# Nanobody substitutions against a DUF4279 domain protein

The target is a DUF4279 domain-containing protein from the Terrabacteria group: MENNIEISFYMETSQVVDMNYIADALDINNAVFCSKGELCTSKNKKIKYISEVSYYSFGIKRKVNTSNKIDNFFHIIKTKRKLLKNIFNKFSFTKEIIIYTWENDEEDTRLNLNTEQIKLISDIDINLSIIHYN

The starting nanobody: QVQLQESGGGLVQAGGSLRLSCAASGNPRYLYRMGWYRQAPGKEREFVAAIYGDGDTRYADSVKGRFTISRDNAKNTVYLQMNSLKPEDTAVYYCASGRGEYWGQGTQVTVSS

In silico complex, binder last:
């Protein structure tokens, strides 16, 4: 059970990019994005601010209770592989997959990436970060 | 969830200095990136500065060279040192965490000419 992990994709650039266009093309549910210099709304929908970067994020949150979060996440990446590579070629994004883990009193947290998933990370040339919280 | 509390605002003459503080608590997932925004009357909130957990910093062009952001990870506190203040720096300054997930209540900075 992967209850104590969260996995996300994040990219940002200092370029002015139409992130609405990028988001429409990627067509990923629950993505969060904003274009540099545009008015965007905070996650809680109360606060508006001008974004300093063009950014895009999606992921599978900690509270999602499933045993295959990593597989589901990488399935999404796989289906968008060619589009992501085209975006990365066209724009200078800093890009990262981030795995968050938390202490689990009952059992060790194990992160398993299979060879296909590792190959996919390399193919799209994206960083992997793991951040552990107690 | 995260709680953010700003302090250190006030009235200062042009050319003066102020130091703002933001005390943070809660889920550390949202405390890796922290920053300051400001909102002048009749305008939208605009970016001022950000600091990351690894110490990397970013600044809006309008404050670069005058403002310095820093953090004390042991205290979960972020600071904004504001030097050479100008009347156009007058605004409510807000602490924010993450990519705008959480915001403080704001602290008023007024720079008189």
């Amino acid at each position: 059970m992967e209850n104590n992990i969260e996995i996300s994709f994040y990219m940002e650039t200092s370029q002015v990019v139409d992130m609405n266009y990028i988001a429409d093309a990627l067509d990923i549910n629950n993505a969060v994005f904003c274009s540099k210099g545009e008015l965007c709304t905070s996650k809680n929908k109360k606060i508006k601010y001008i974004s300093e970067v063009s950014y895009y994020s999606f992921g599978i949150k900690r509270k999602v209770n499933t045993s295959n979060k990593i597989d589901n996440f990488f399935h999404i990446i796989k289906t968008k592989r060619k589009l992501l590579k085209n975006i990365f070629n066209k724009f200078s994004f800093t890009k990262e997959i981030i795995i968050y883990t938390w202490e689990n009193d009952e059992e060790d947290t194990r992160l398993n990436l299979n060879t296909e998933q590792i190959k996919l990370i390399s193919d799209i040339d994206i960083n992997l970060s793991i951040i552990h919280y107690n | 969830q995260v709680q953010l509390q700003e302090s250190g605002g006030g009235l200062v003459q042009a050319g003066g200095s102020l130091r703002l503080s933001c005390a943070a608590s809660g889920n550390p997932r949202y405390l890796y990136r922290m920053g300051w925004y400001r909102q002048a009357p009749g305008k939208e909130r605009e970016f001022v500065a950000a600091i990351y957990g690894d110490g990397d910093t970013r600044y809006a062009d309008s404050v670069k060279g005058r403002f310095t952001i820093s953090r004390d990870n042991a205290k979960n506190t972020v600071y904004l040192q504001m030097n050479s203040l100008k009347p156009e720096d007058t605004a409510v300054y807000y602490c924010a965490s993450g990519r705008g997930e959480y915001w403080g209540q704001g602290t008023q900075v007024t720079v008189s000419s």

The site is largely a face of strands, mixing aromatic residues (Y10, Y49, Y100, Y133) with glutamates (E6, E12), beside loops bearing K43, I47 and E52. The nanobody meets it with both CDRs and framework. Numbering is sequential along each chain, not by an antibody scheme.

All structures and effects here are predictions from a structural model, plausible but untested. Each mutant is built on and compared with the working design, the best so far.

## P to F at position 28

Binder P28, in CDR1, packs against target Y133. Phenylalanine leaves the nanobody a weaker predicted binder. No reliable pose emerges, so the cause is unclear; the ring may fit poorly, or the loop may miss proline's rigidity.

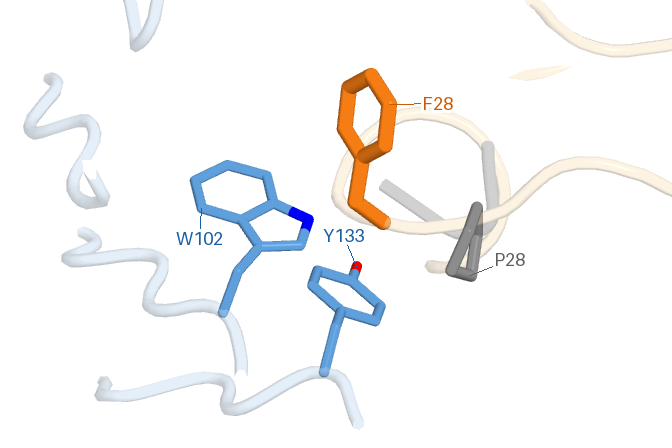
P to F at position 28 with target W102 and Y133, showing the old side chain in gray, the new in orange and target residues in blue. These views use one predicted model apiece and draw its polar contacts as dashes; the text counts only contacts that most of the models share.

## R to H at position 33, E to K at 101

Binder R33, in CDR1, forms a salt bridge with target E52, and E101, in CDR3, lies against target K43. The predicted change in binding is a large decrease, with no dependable pose. Histidine is short and mostly neutral, and the new lysine may repel K43; either could be responsible.

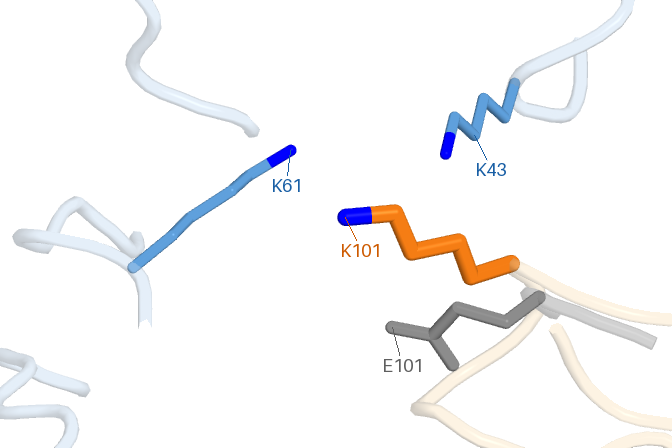
E to K at position 101, with target K43 and K61.

## P to V at position 28, R to K at 99

Binder P28 touches target Y133. R99, in CDR3, packs on and hydrogen-bonds to target Y10, pairs with E12 and makes a backbone bond to Y49. If we introduce both substitutions, we see much looser predicted binding. The pose is uncertain. Lysine keeps the charge but lacks arginine's flat tip, which may matter beside Y10, though valine could also be the cause.

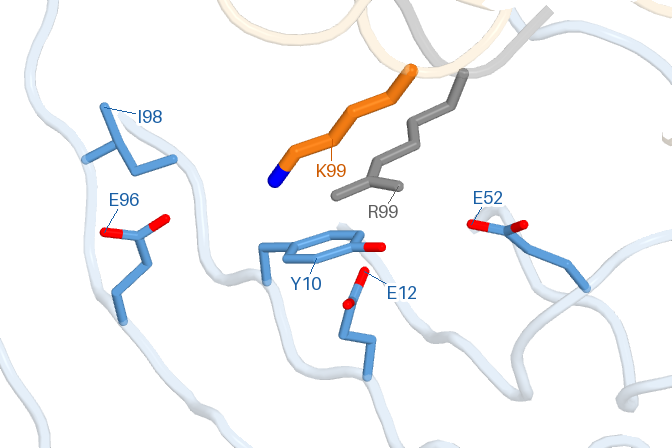
R to K at position 99, with target Y10, E12, E52, E96 and I98.

## P to F at position 28, Y to Q at 30

In CDR1, P28 rests on target Y133 and Y30 hydrogen-bonds to target K43. The pair leaves a far weaker predicted binder, without a trustworthy pose. The loss exceeds that from F28 alone, suggesting that replacing Y30 adds a cost.

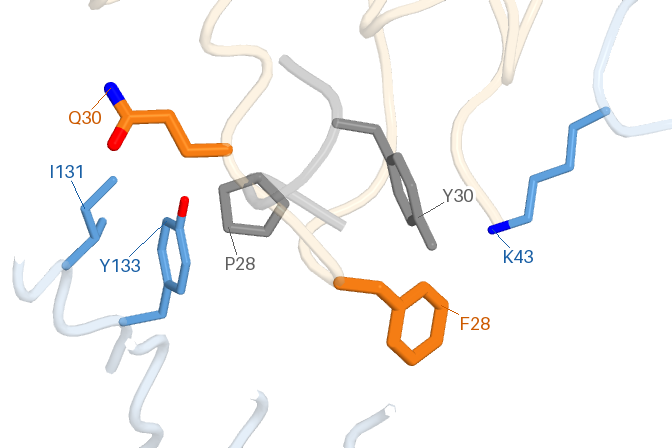
Y to Q at position 30 and P to F at 28, laid onto the earlier design's pose, with target K43, I131 and Y133.

## Y to L at position 52

Binder Y52, in CDR2, only grazes target E12. With leucine, the computed change in binding is a decrease, and the model cannot place the binder reliably. So light a contact does not explain the loss.

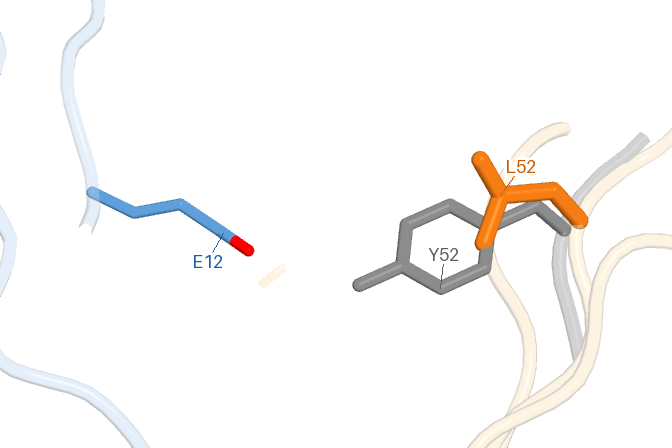
Y to L at position 52, with target E12.

## Y to R at position 30, R to I at 58, R to K at 99

Binder Y30 bonds to target K43, while R58, in CDR2, and R99 both form salt bridges with target E12. Introducing all three gives much looser modelled binding and no settled pose. Isoleucine cannot pair with E12, and arginine may repel K43, but the effects cannot be separated.

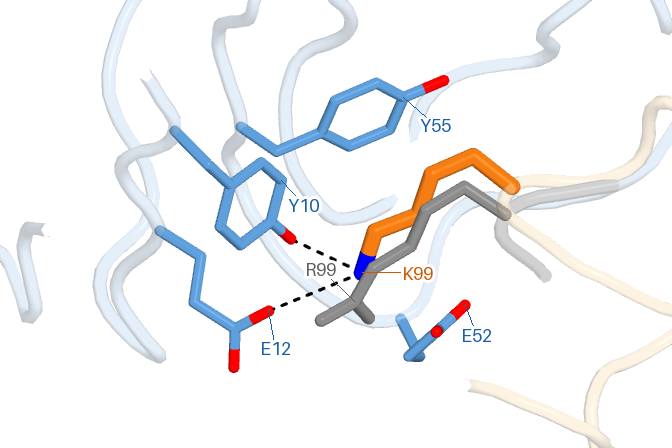
R to K at position 99, with target Y10, E12, E52 and Y55.

## Y to N at position 52, R to N at 58, E to D at 101

Binder Y52 brushes target E12, R58 pairs with it, and E101 touches target K43. These substitutions leave a weaker predicted binder whose pose is unresolved. All three side chains get shorter and may fall short of their partners.

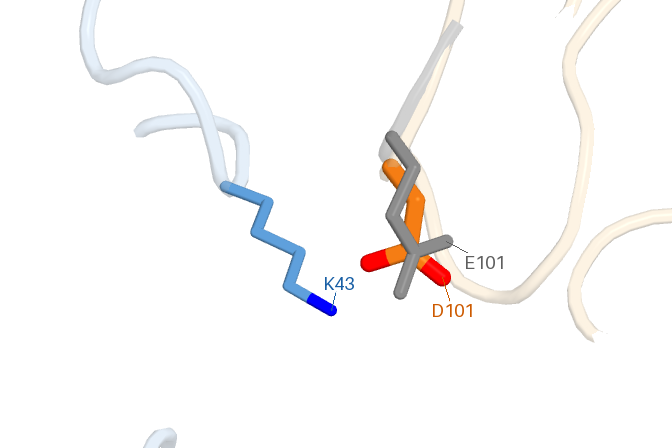
E to D at position 101, with target K43.

## P to V at position 28, R to V at 99, G to T at 100

Binder P28 contacts target Y133, R99 engages Y10, E12 and Y49, and G100, in CDR3, skims S42, K43 and Y49. The expected change in binding is a decrease, again without a reliable pose. Valine cannot supply arginine's polar contacts, and the branched residues may constrain the loops.

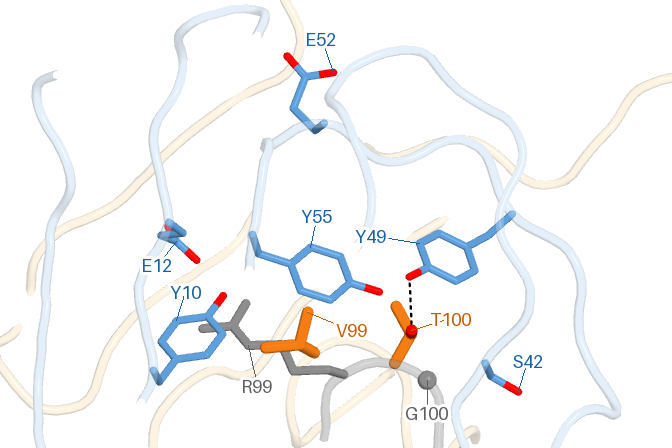
R to V at position 99 and G to T at 100, with target Y10, E12, S42, Y49, E52 and Y55.

## P to L at position 28, R to Y at 99

Binder P28 sits on target Y133, and R99 links Y10, E12 and Y49. If we introduce this pair, we see much tighter predicted binding, and the mutant becomes the working design.

The pose shifts. Binder L28 packs on target Y100 and W102 as well as Y133. Binder Y99 hydrogen-bonds to E12 and packs against it, V53 and Y55. Binder R29 leaves target E6 and Y100 for hydrogen bonds with Y10 and N30. Broader nonpolar packing probably outweighs the lost salt bridges, though neither substitution can be credited alone.

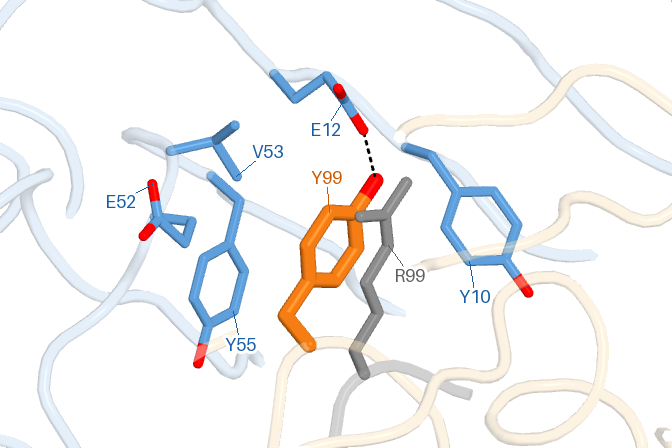
R to Y at position 99, with target Y10, E12, E52, V53 and Y55.

## Y to F at position 32

Binder Y32, in CDR1, now packs on target I98 and I131. Phenylalanine leaves a roughly equal predicted binder and is not carried forward. The pose moves: F32 touches target Y10 and I98, binder R29 regains its E6 salt bridge, and L28 loses Y100 and W102. The hydroxyl seems dispensable on this nonpolar patch.

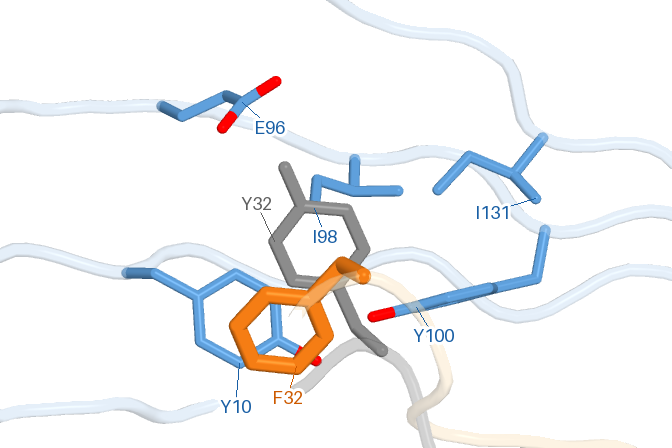
Y to F at position 32, with target Y10, E96, I98, Y100 and I131.

## E to Q at position 101

Binder E101 packs on target V32, K43 and Y55, hydrogen-bonds to Y55, and pairs its backbone with those of K43 and N44. With glutamine, the predicted change in binding is an increase, giving a new working design.

Q101 keeps these contacts except the packing on Y55, and binder R29 adjusts to touch target S8. The contacts do not clearly explain the gain. Glutamate made no salt bridge with K43, so a neutral amide may be cheaper to bury.

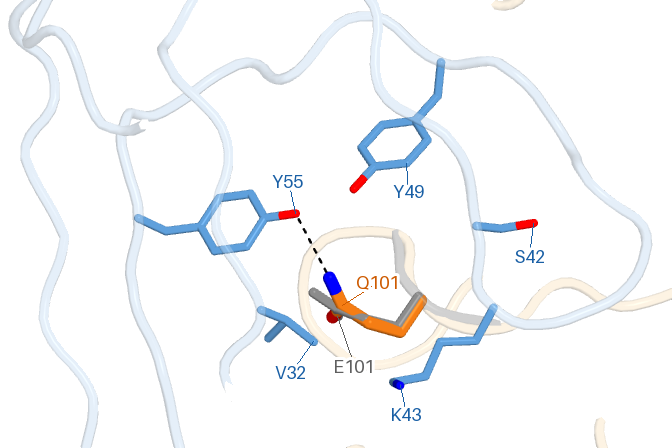
E to Q at position 101, with target V32, S42, K43, Y49 and Y55.

## R to V at position 29, D to Y at 54

Binder R29, in CDR1, packs on target S8, F58 and G59, bonds to the backbones of N30 and S57, and uses its own backbone to hold Y10. D54, in CDR2, has no steady contact. Introducing both substitutions gives looser predicted binding.

Binder V29 keeps the Y10 bond but packs on target E6 and Y100 instead, while Y54 hardly reaches E96. Losing arginine's reach and hydrogen bonds is the likelier cost.

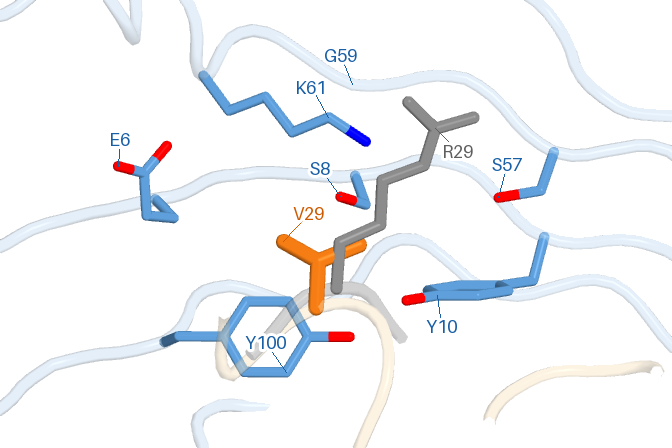
R to V at position 29, with target E6, S8, Y10, S57, G59, K61 and Y100.

## R to K at position 58, Y to F at 99

Binder R58 only brushes target E52 and V53; Y99 bonds to E12 and packs on E12, V53 and Y55. The pair leaves about as good a predicted binder and is not kept.

Binder F99 loses the hydrogen bond, retains the packing and adds target Y10, while K58 forms a salt bridge with E12. The ring may matter more than the hydroxyl, although lysine could be compensating.

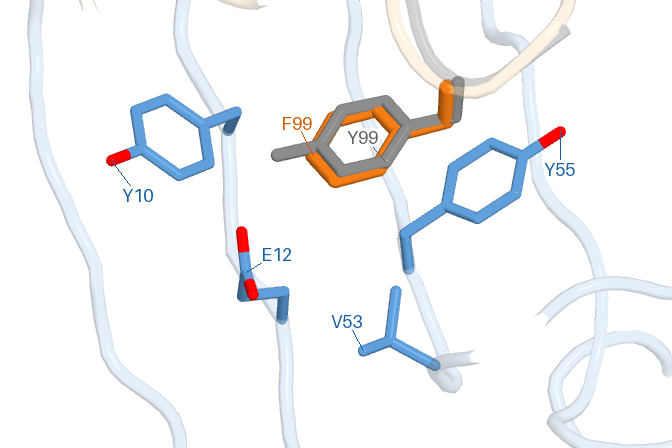
Y to F at position 99, with target Y10, E12, V53 and Y55.

## Y to F at position 32, G to Y at 53, D to Y at 54

Binder Y32 lies on target I98 and I131, while G53 and D54, in CDR2, make no lasting contact. The computed change in binding is an increase, and all three enter the working design.

Binder F32 packs on target Y10 and I98. Y53 covers I131 and Y133, and Y54 packs on I131 and hydrogen-bonds to E96 and S129. Since F32 alone made little difference, the added CDR2 surface probably helps, but the tyrosines' shares are unknown.

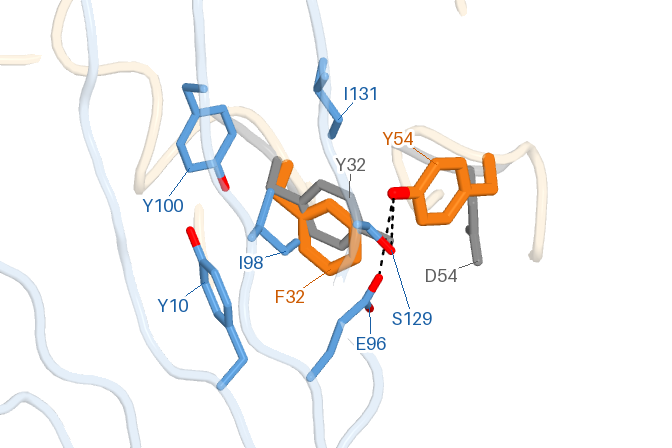
Y to F at position 32 and D to Y at 54, with target Y10, E96, I98, Y100, S129 and I131.

## Y to Q at position 30, Y to T at 99

Binder Y30 packs on target K43. Y99 contacts E12, V53 and Y55, with a backbone bond to Y49. If we introduce both substitutions, we see much looser predicted binding.

Binder Q30 bonds to target E6 instead. T99 keeps Y49 and Y55 and touches Y10, but loses E12 and V53, and binder L28 leaves target Y100 and W102. Removing both rings probably costs more packing than the new contacts repay.

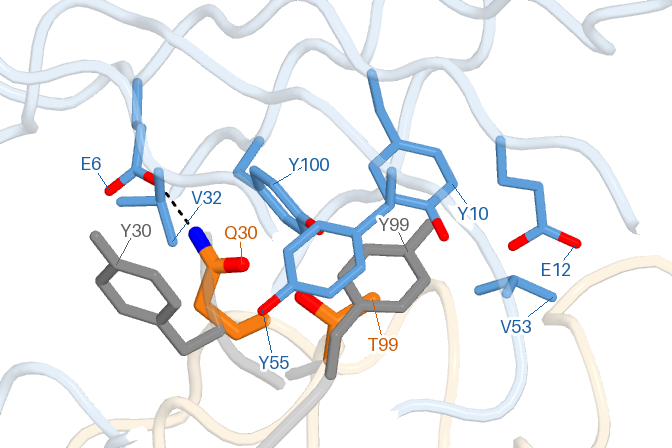
Y to T at position 99 and Y to Q at 30, with target E6, Y10, E12, V32, V53, Y55 and Y100.

## The resulting design

The best design carries L28, F32, Y53, Y54, Y99 and Q101. It has a confidently modelled interface and is predicted to bind far better than the start.

Its sequence: QVQLQESGGGLVQAGGSLRLSCAASGNLRYLFRMGWYRQAPGKEREFVAAIYYYGDTRYADSVKGRFTISRDNAKNTVYLQMNSLKPEDTAVYYCASGYGQYWGQGTQVTVSS

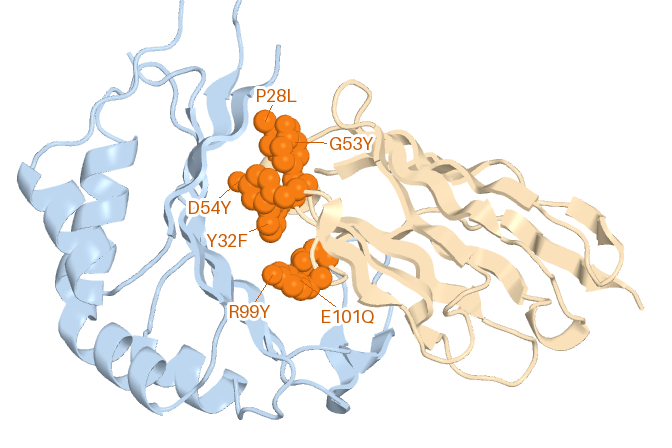
The final complex, with the target pale blue, the binder pale orange and side chains that differ from the start as orange spheres.

## What this target wants

The predictions favor broad nonpolar packing edged with hydrogen bonds. Binder position 99 suits an aromatic ring against target E12, V53 and Y55, together with leucine at 28 against target Y100, W102 and Y133. Either tyrosine or phenylalanine serves at 32, on target I98. Tyrosines at 53 and 54 extend coverage over target I131, and neutral glutamine is preferred to glutamate at 101, beside target K43.

The models also favor keeping binder R29 for its reach to the target backbone, Y30 against K43, Y52 at E12 and R33 paired with E52. Framework R45 and W103, untested here, pack on target I47.

They disfavor phenylalanine at 28 and leucine at 52, each tested alone in the starting design. On weaker evidence from combined substitutions, they also argue against valine at 28 or 29, lysine or small branched residues at 99, and positive charge facing target K43.